A binder for this site must cover a largely helical surface on which aliphatic side chains lie among acidic, basic and small polar ones. The chemical problem is to shield the nonpolar groups from water without leaving their polar neighbours short of partners. The target is a carrier domain-containing protein from Bacteroidota, possibly a single domain of it, and the design is a 69-residue minibinder.

Target sequence: MKNQIIEQIRENLLEIIPELEGKIISNDEKLSDIGANSIDRAELIALTLEQLEKEIPRIELAGAQTINELAELIAEK

Starting design: SMSLEEMLRDALSIFDGAHRALAREALRRVVRPLERVAGSLSPEELQRRFAEAEREEIERLREEDRAQQ

Nothing here has been assayed; all structures and effects on binding are a model's predictions. Each mutant is made from, and compared with, the best design so far, called the incumbent.

The first mutant combines F15N, E54D and R62Y. The binder's loop residue Phe15 rests on target Ile39 and Ala42. In its third helix, Glu54 pairs with target Arg58, while Arg62 lies against target Ile16 and Ile39, hydrogen-bonds to the former's backbone and forms a salt bridge with target Glu43. Our model estimates that these replacements greatly diminish binding. No reliable complex emerges, and the loss cannot be assigned to any one change.

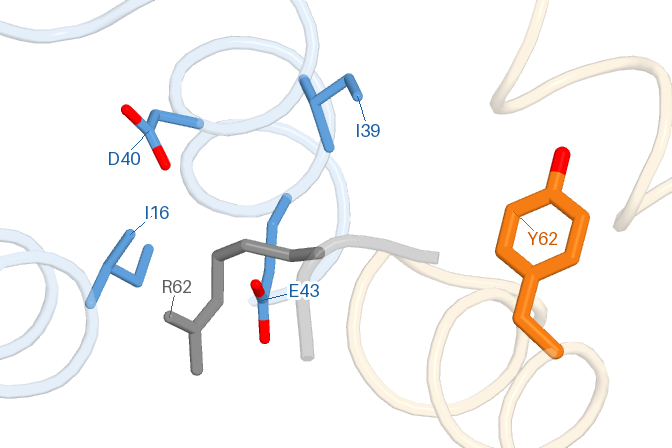
R62Y overlaid on the incumbent's pose, with the old side chain gray, the new one orange, and target Ile16, Ile39, Asp40 and Glu43 blue. These views use one predicted model apiece and draw its polar contacts as dashes; the text counts only contacts that most of the models share.

D10L, F15L and R62H alter two of the same positions along with the binder's Asp10, in the first helix, which contacts target Pro57 and hydrogen-bonds to the backbone of target Arg58 and Ile59. One would expect this mutant to bind far more weakly than the incumbent. Its placement is uncertain, though leucine's inability to make those side-chain hydrogen bonds may contribute.

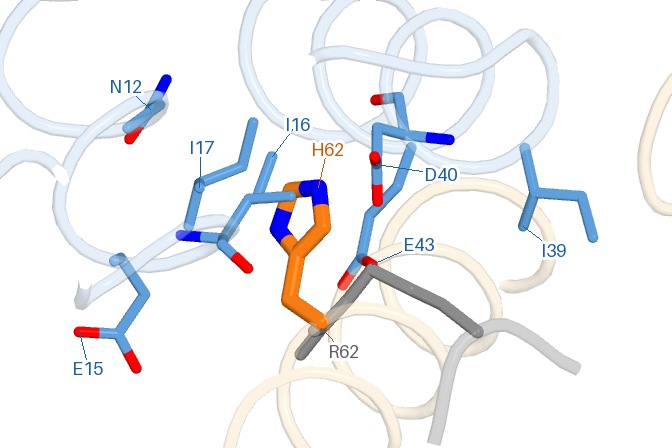
R62H overlaid on the incumbent's pose, near target Ile16, Ile39 and Glu43.

R62I, D65N and R66Y all fall in the third helix. Beyond Arg62, the binder's Asp65 hydrogen-bonds to target Asn37 and touches target Ile39, and its Arg66 pairs with target Glu19. The mutant is predicted to engage the target much less tightly. It has no dependable pose, perhaps because two salt-bridging arginines go at once.

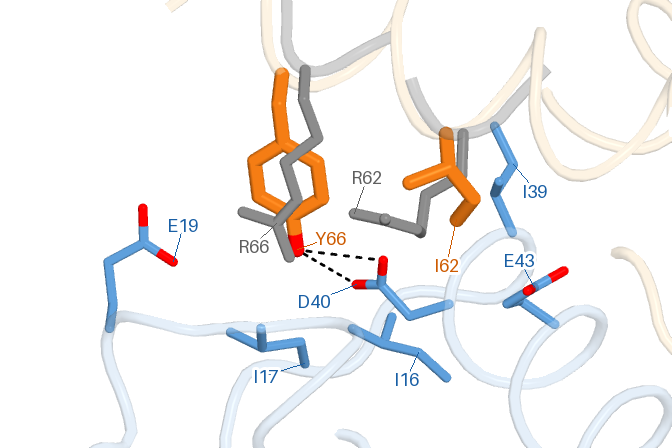
R62I and R66Y with target Ile16, Glu19, Ile39 and Glu43.

I58Q replaces a third-helix isoleucine that sits against target Ala42 and Glu43. The model estimates a steep fall in binding and cannot place the binder with confidence. A polar amide probably suits this close nonpolar contact poorly, since it must shed water to enter.

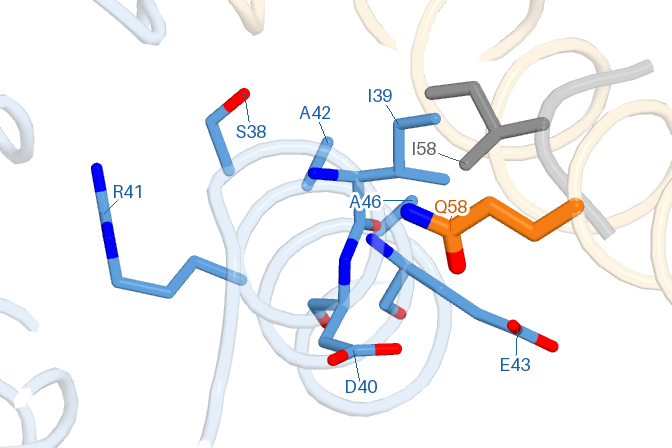
I58Q overlaid on the incumbent's pose, near target Ala42, Glu43 and Ala46.

D10F, E59L and R66D change the binder's backbone-binding Asp10, its salt-bridging Arg66, and its third-helix Glu59, which lies near the like charge of target Glu43. Much weaker binding would be expected, and no clear docking is found. Any relief of repulsion seems outweighed, possibly by lost hydrogen bonds and a new acid near target Glu19.

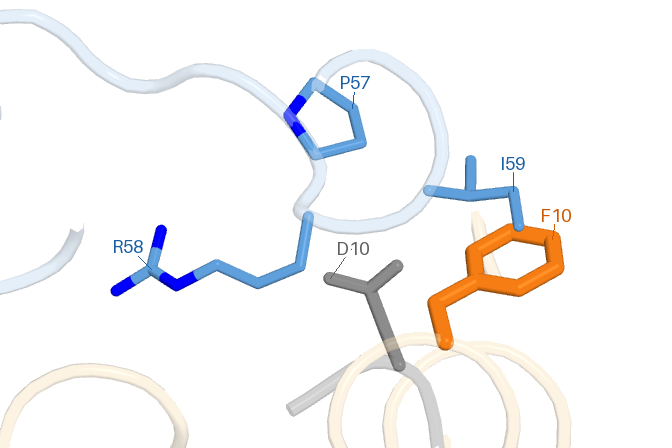
D10F with target Pro57, Arg58 and Ile59.

F15L alone exchanges the ring resting on target Ile39 and Ala42 for a smaller, branched side chain. In the model, this binder engages the target far less tightly and has no well-defined position. Hydrophobicity is apparently insufficient here; the ring's size or flat face may be needed.

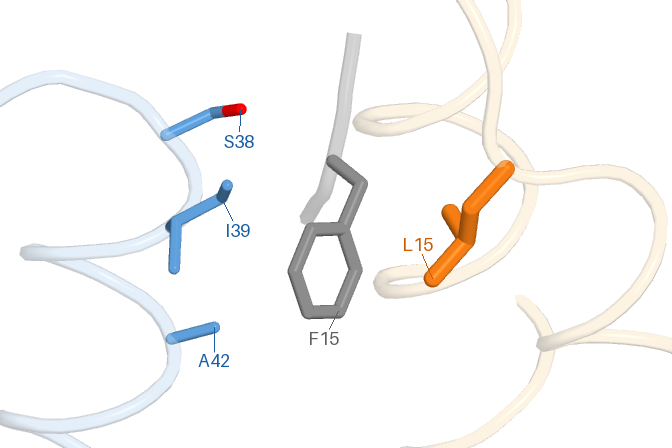
F15L overlaid on the incumbent's pose, near target Ser38, Ile39 and Ala42.

S13T, F15L and I58L vary the binder's packing residues Phe15 and Ile58 together with its first-helix Ser13, which touches target Ile59 and hydrogen-bonds to that residue's backbone. Our model estimates sharply diminished binding, without a trustworthy complex. Because F15L does as much alone, little can be inferred about its companions.

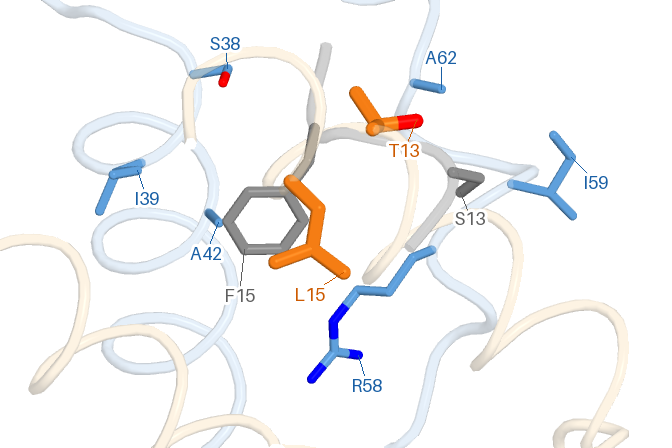
S13T and F15L overlaid on the incumbent's pose, near target Ile39, Ala42 and Ile59.

R55K replaces a third-helix arginine that lies along target Ala46 and Leu47 and pairs with target Glu50. One would expect this mutant to bind more weakly than the incumbent. Lysine keeps the salt bridge but loses both nonpolar neighbours, suggesting that arginine supplies packing as well as charge.

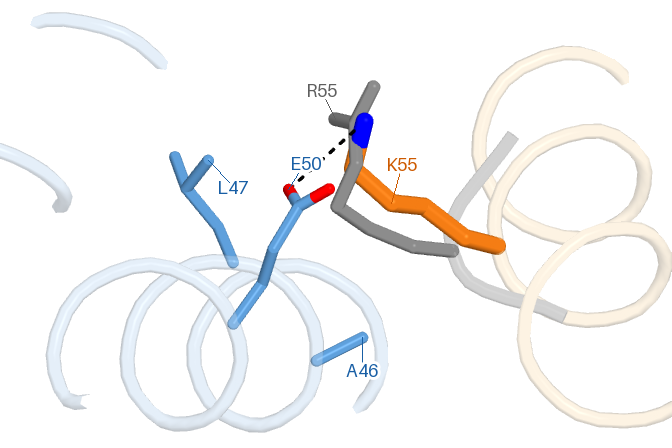
R55K with target Ala46, Leu47 and Glu50.

E54D alone shortens the binder's partner for target Arg58 by one methylene. The mutant is predicted to hold the target much less tightly, and its orientation is unresolved. With charge conserved, the likely cause is shorter reach, although aspartate is also less suited to a helix.

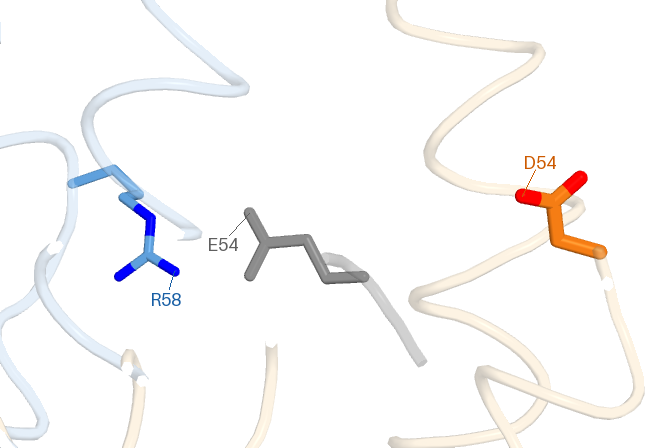
E54D overlaid on the incumbent's pose, near target Arg58.

I14P, H19V and D65E span all three helices. The binder's Ile14 nestles among target Ala42, Ile45, Arg58 and Ala62; its His19 hydrogen-bonds to target Ser38 and, like its Asp65, contacts target Asn37 and Ile39. The model estimates a large loss of binding and gives no credible arrangement. Proline may distort the first helix, and valine's side chain cannot hydrogen-bond, but neither effect is isolated.

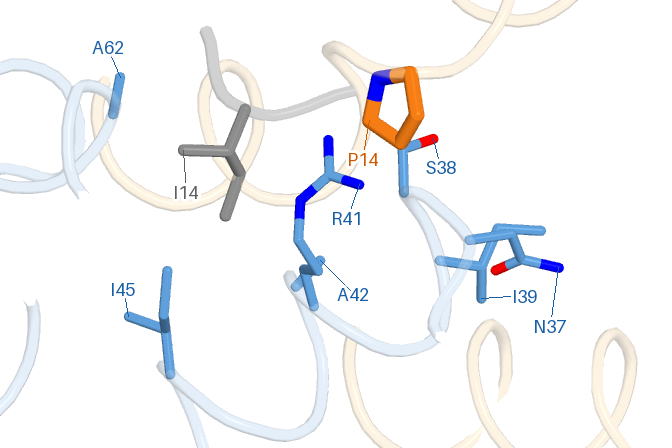
I14P overlaid on the incumbent's pose, near target Ala42, Ile45 and Ala62.

S13T, A21R and P33R add a methyl group beside target Ile59 and change two second-helix residues that lack persistent target contacts. One would expect tighter binding, and this mutant becomes the incumbent. Binder Thr13 still touches target Ile59, here without the hydrogen bond, and binder Ile14 gains contact with target Arg41. Removing a proline might steady the helix, but the contacts do not show which replacement helps.

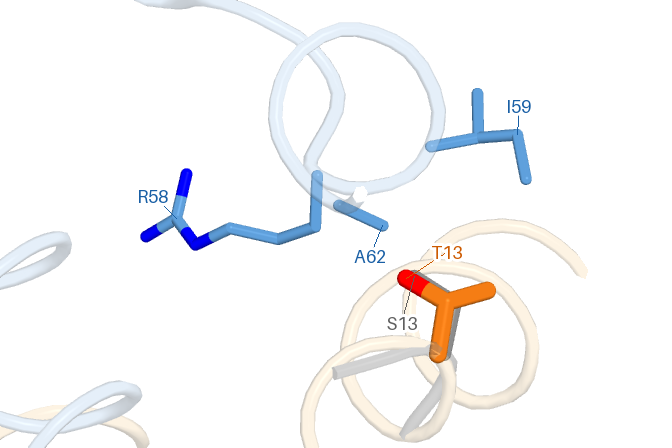
S13T with target Arg58, Ile59 and Ala62.

R48Y, R55H and R62T replace third-helix arginines that respectively graze target Glu55, pair with target Glu50 and pair with target Glu43. The resulting binder is computed to engage far less tightly. It cannot be docked reliably, plausibly because neither histidine nor threonine reproduces arginine's reach and charge.

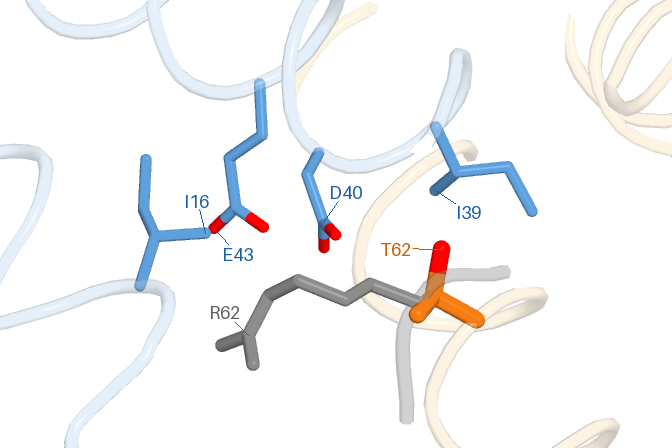
R62T overlaid on the incumbent's pose, near target Ile16, Ile39 and Glu43.

D16N neutralizes a loop aspartate that, in the incumbent, pairs with target Arg41 and hydrogen-bonds through its backbone to target Ser38. Our model estimates greatly diminished binding, with no settled pose. Asparagine is similar in size and offers the same backbone, so the charge probably matters.

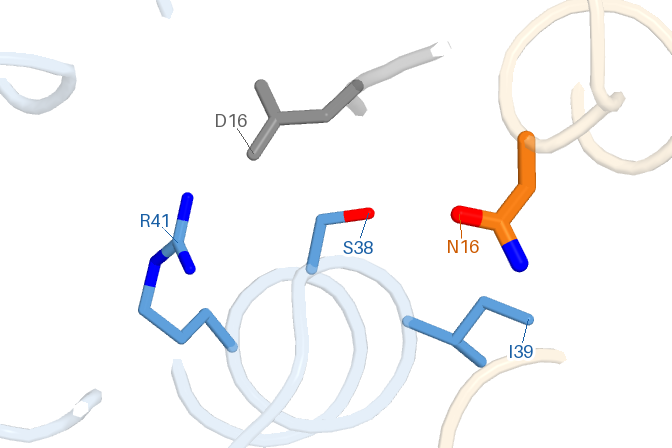
D16N overlaid on the incumbent's pose, near target Ser38, Ile39 and Arg41.

H19Q, E56R and E59R replace the histidine bonded to target Ser38, a third-helix glutamate with no lasting target contact, and the glutamate facing target Glu43. This mutant would be expected to bind more tightly, and all three replacements are carried forward. Binder Gln19 keeps the histidine's contacts and adds hydrogen bonds to the backbone of target Ser38 and Ile39, while binder Arg59 forms a salt bridge with target Glu43. Either the added bonds or the charge reversal could explain the gain.

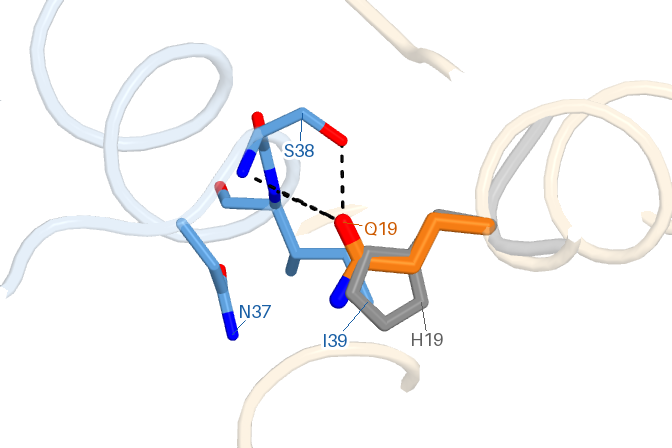
H19Q with target Asn37, Ser38 and Ile39.

A11L, F15M and Q19M alter a first-helix alanine that just brushes target Arg58, the ring on target Ile39 and Ala42, and the new glutamine. The mutant is predicted to engage much less tightly and lacks a convincing binding mode. Methionine offers neither a ring nor an amide, and both absences may count.

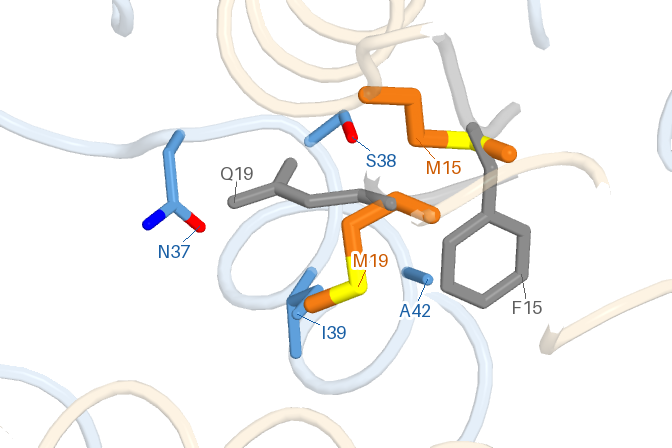
Q19M and F15M overlaid on the incumbent's pose, near target Asn37, Ser38, Ile39 and Ala42.

Q19K, R55H and I58K change the binder's contacts with target Ser38, Glu50 and Ala42, respectively. The model estimates a severe drop in binding and leaves the complex undetermined. Burying lysine at binder position 58 is probably costly, consistent with I58Q, though the other replacements may share responsibility.

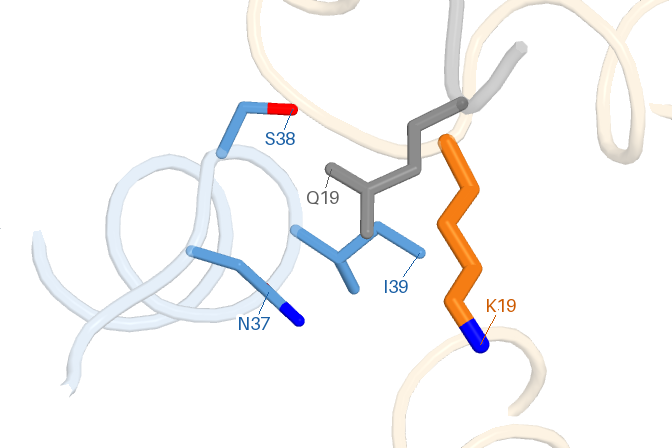
Q19K overlaid on the incumbent's pose, near target Asn37, Ser38 and Ile39.

I14R replaces the isoleucine enclosed by target Arg41, Ala42, Ile45, Arg58 and Ala62. One would expect far weaker binding, and no secure placement is obtained. A long cation is presumably ill suited to a nonpolar recess flanked by arginines.

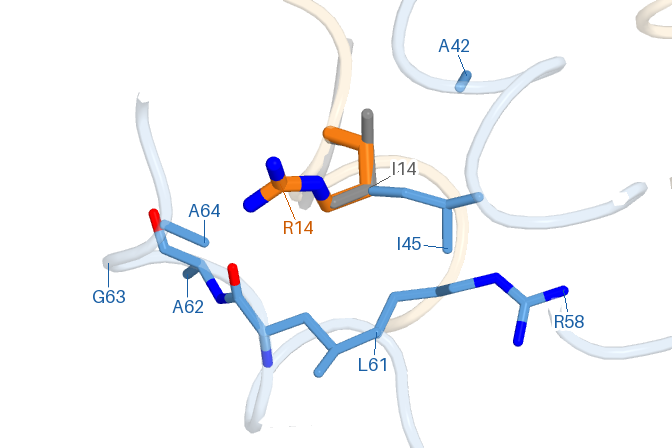
I14R with target Ala42, Ile45, Arg58 and Ala62.

D16E, I58L and Q69I affect the aspartate bonded to target Ser38, the isoleucine against target Ala42 and Glu43, and a terminal glutamine in marginal contact with target Asn37. This binder is modelled as engaging less tightly than the incumbent. Its Glu16 pairs with target Arg41, its Leu58 keeps the same neighbours, its Ile69 makes no stable contact, and its Arg55 reaches target Leu47. However, binder Ile14 loses a backbone hydrogen bond to target Arg41, binder Arg62 leaves target Ile39, and binder Arg66 parts from target Glu19. Small changes in shape may thus shift the whole interface.

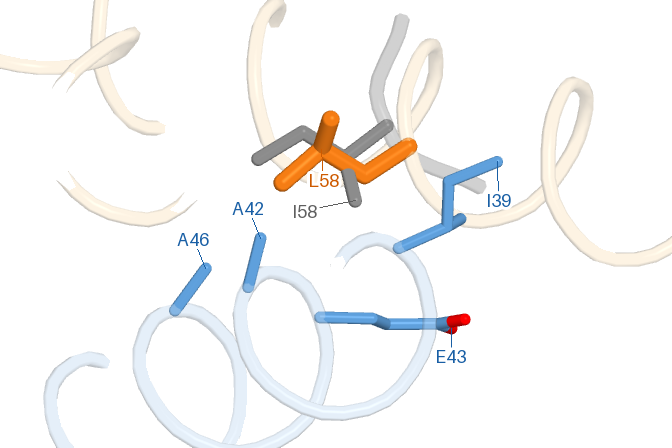
I58L with target Ile39, Ala42, Glu43 and Ala46.

D65Y replaces the aspartate that hydrogen-bonds to target Asn37 and touches target Ile39. Our model estimates that it boosts binding, and it is retained. Tyrosine gives up the hydrogen bond but stays against target Ile39, while binder Arg59 settles against target Glu43 and binder Arg66 pairs with target Asp40. The ring probably covers the isoleucine better, and removing an acid may also suit this acidic region.

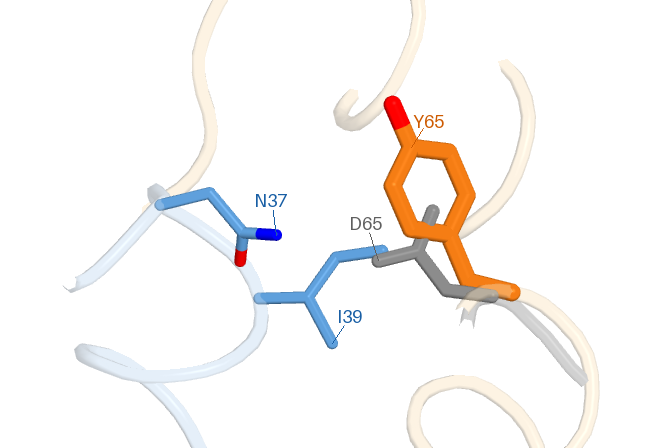
D65Y with target Asn37 and Ile39.

The best design overall carries S13T, H19Q, A21R, P33R, E56R, E59R and D65Y. It is predicted to bind far better than the starting design, through a confidently modelled interface.

Final design: SMSLEEMLRDALTIFDGAQRRLAREALRRVVRRLERVAGSLSPEELQRRFAEAERREIRRLREEYRAQQ

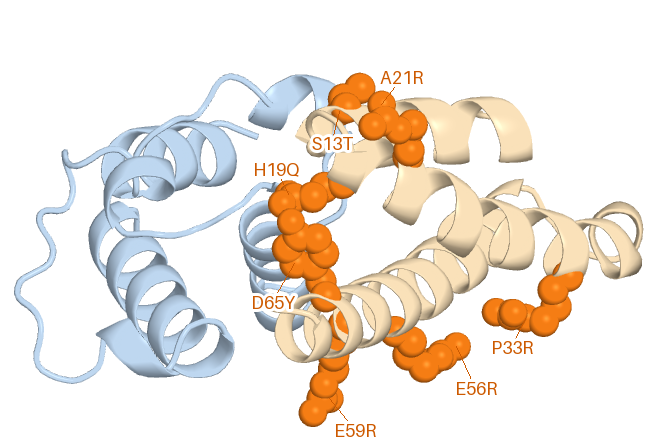
The final complex, with the target pale blue, the binder pale orange and side chains that differ from the start as orange spheres.

The predictions favor a closely fitted nonpolar core over target Ile39, Ala42 and Ile45. The binder supplies it with isoleucines at 14 and 58 and aromatic rings at 15 and 65, alongside its untested Leu61. Of the retained replacements, only D65Y is shown to help by itself.

Around this core, the predictions favor complementary charges with enough reach: binder Glu54 for target Arg58, an acid at binder position 16 near target Arg41 (although that salt bridge comes and goes), binder Arg55 for target Glu50, and binder Arg59, Arg62 and Arg66 toward target Glu43 and Asp40. In the final complex, the binder's Asp10, Thr13 and Gln19 hydrogen-bond to the target backbone. Support for these three, and for the arginines at 59, 62 and 66, rests on contacts and combined replacements only.

The model disfavors polar or charged side chains at binder positions 14 and 58, and loss of the charge at 16. It also counsels caution with seemingly conservative exchanges, since F15L, E54D and R55K each preserve hydrophobicity or charge yet weaken predicted binding.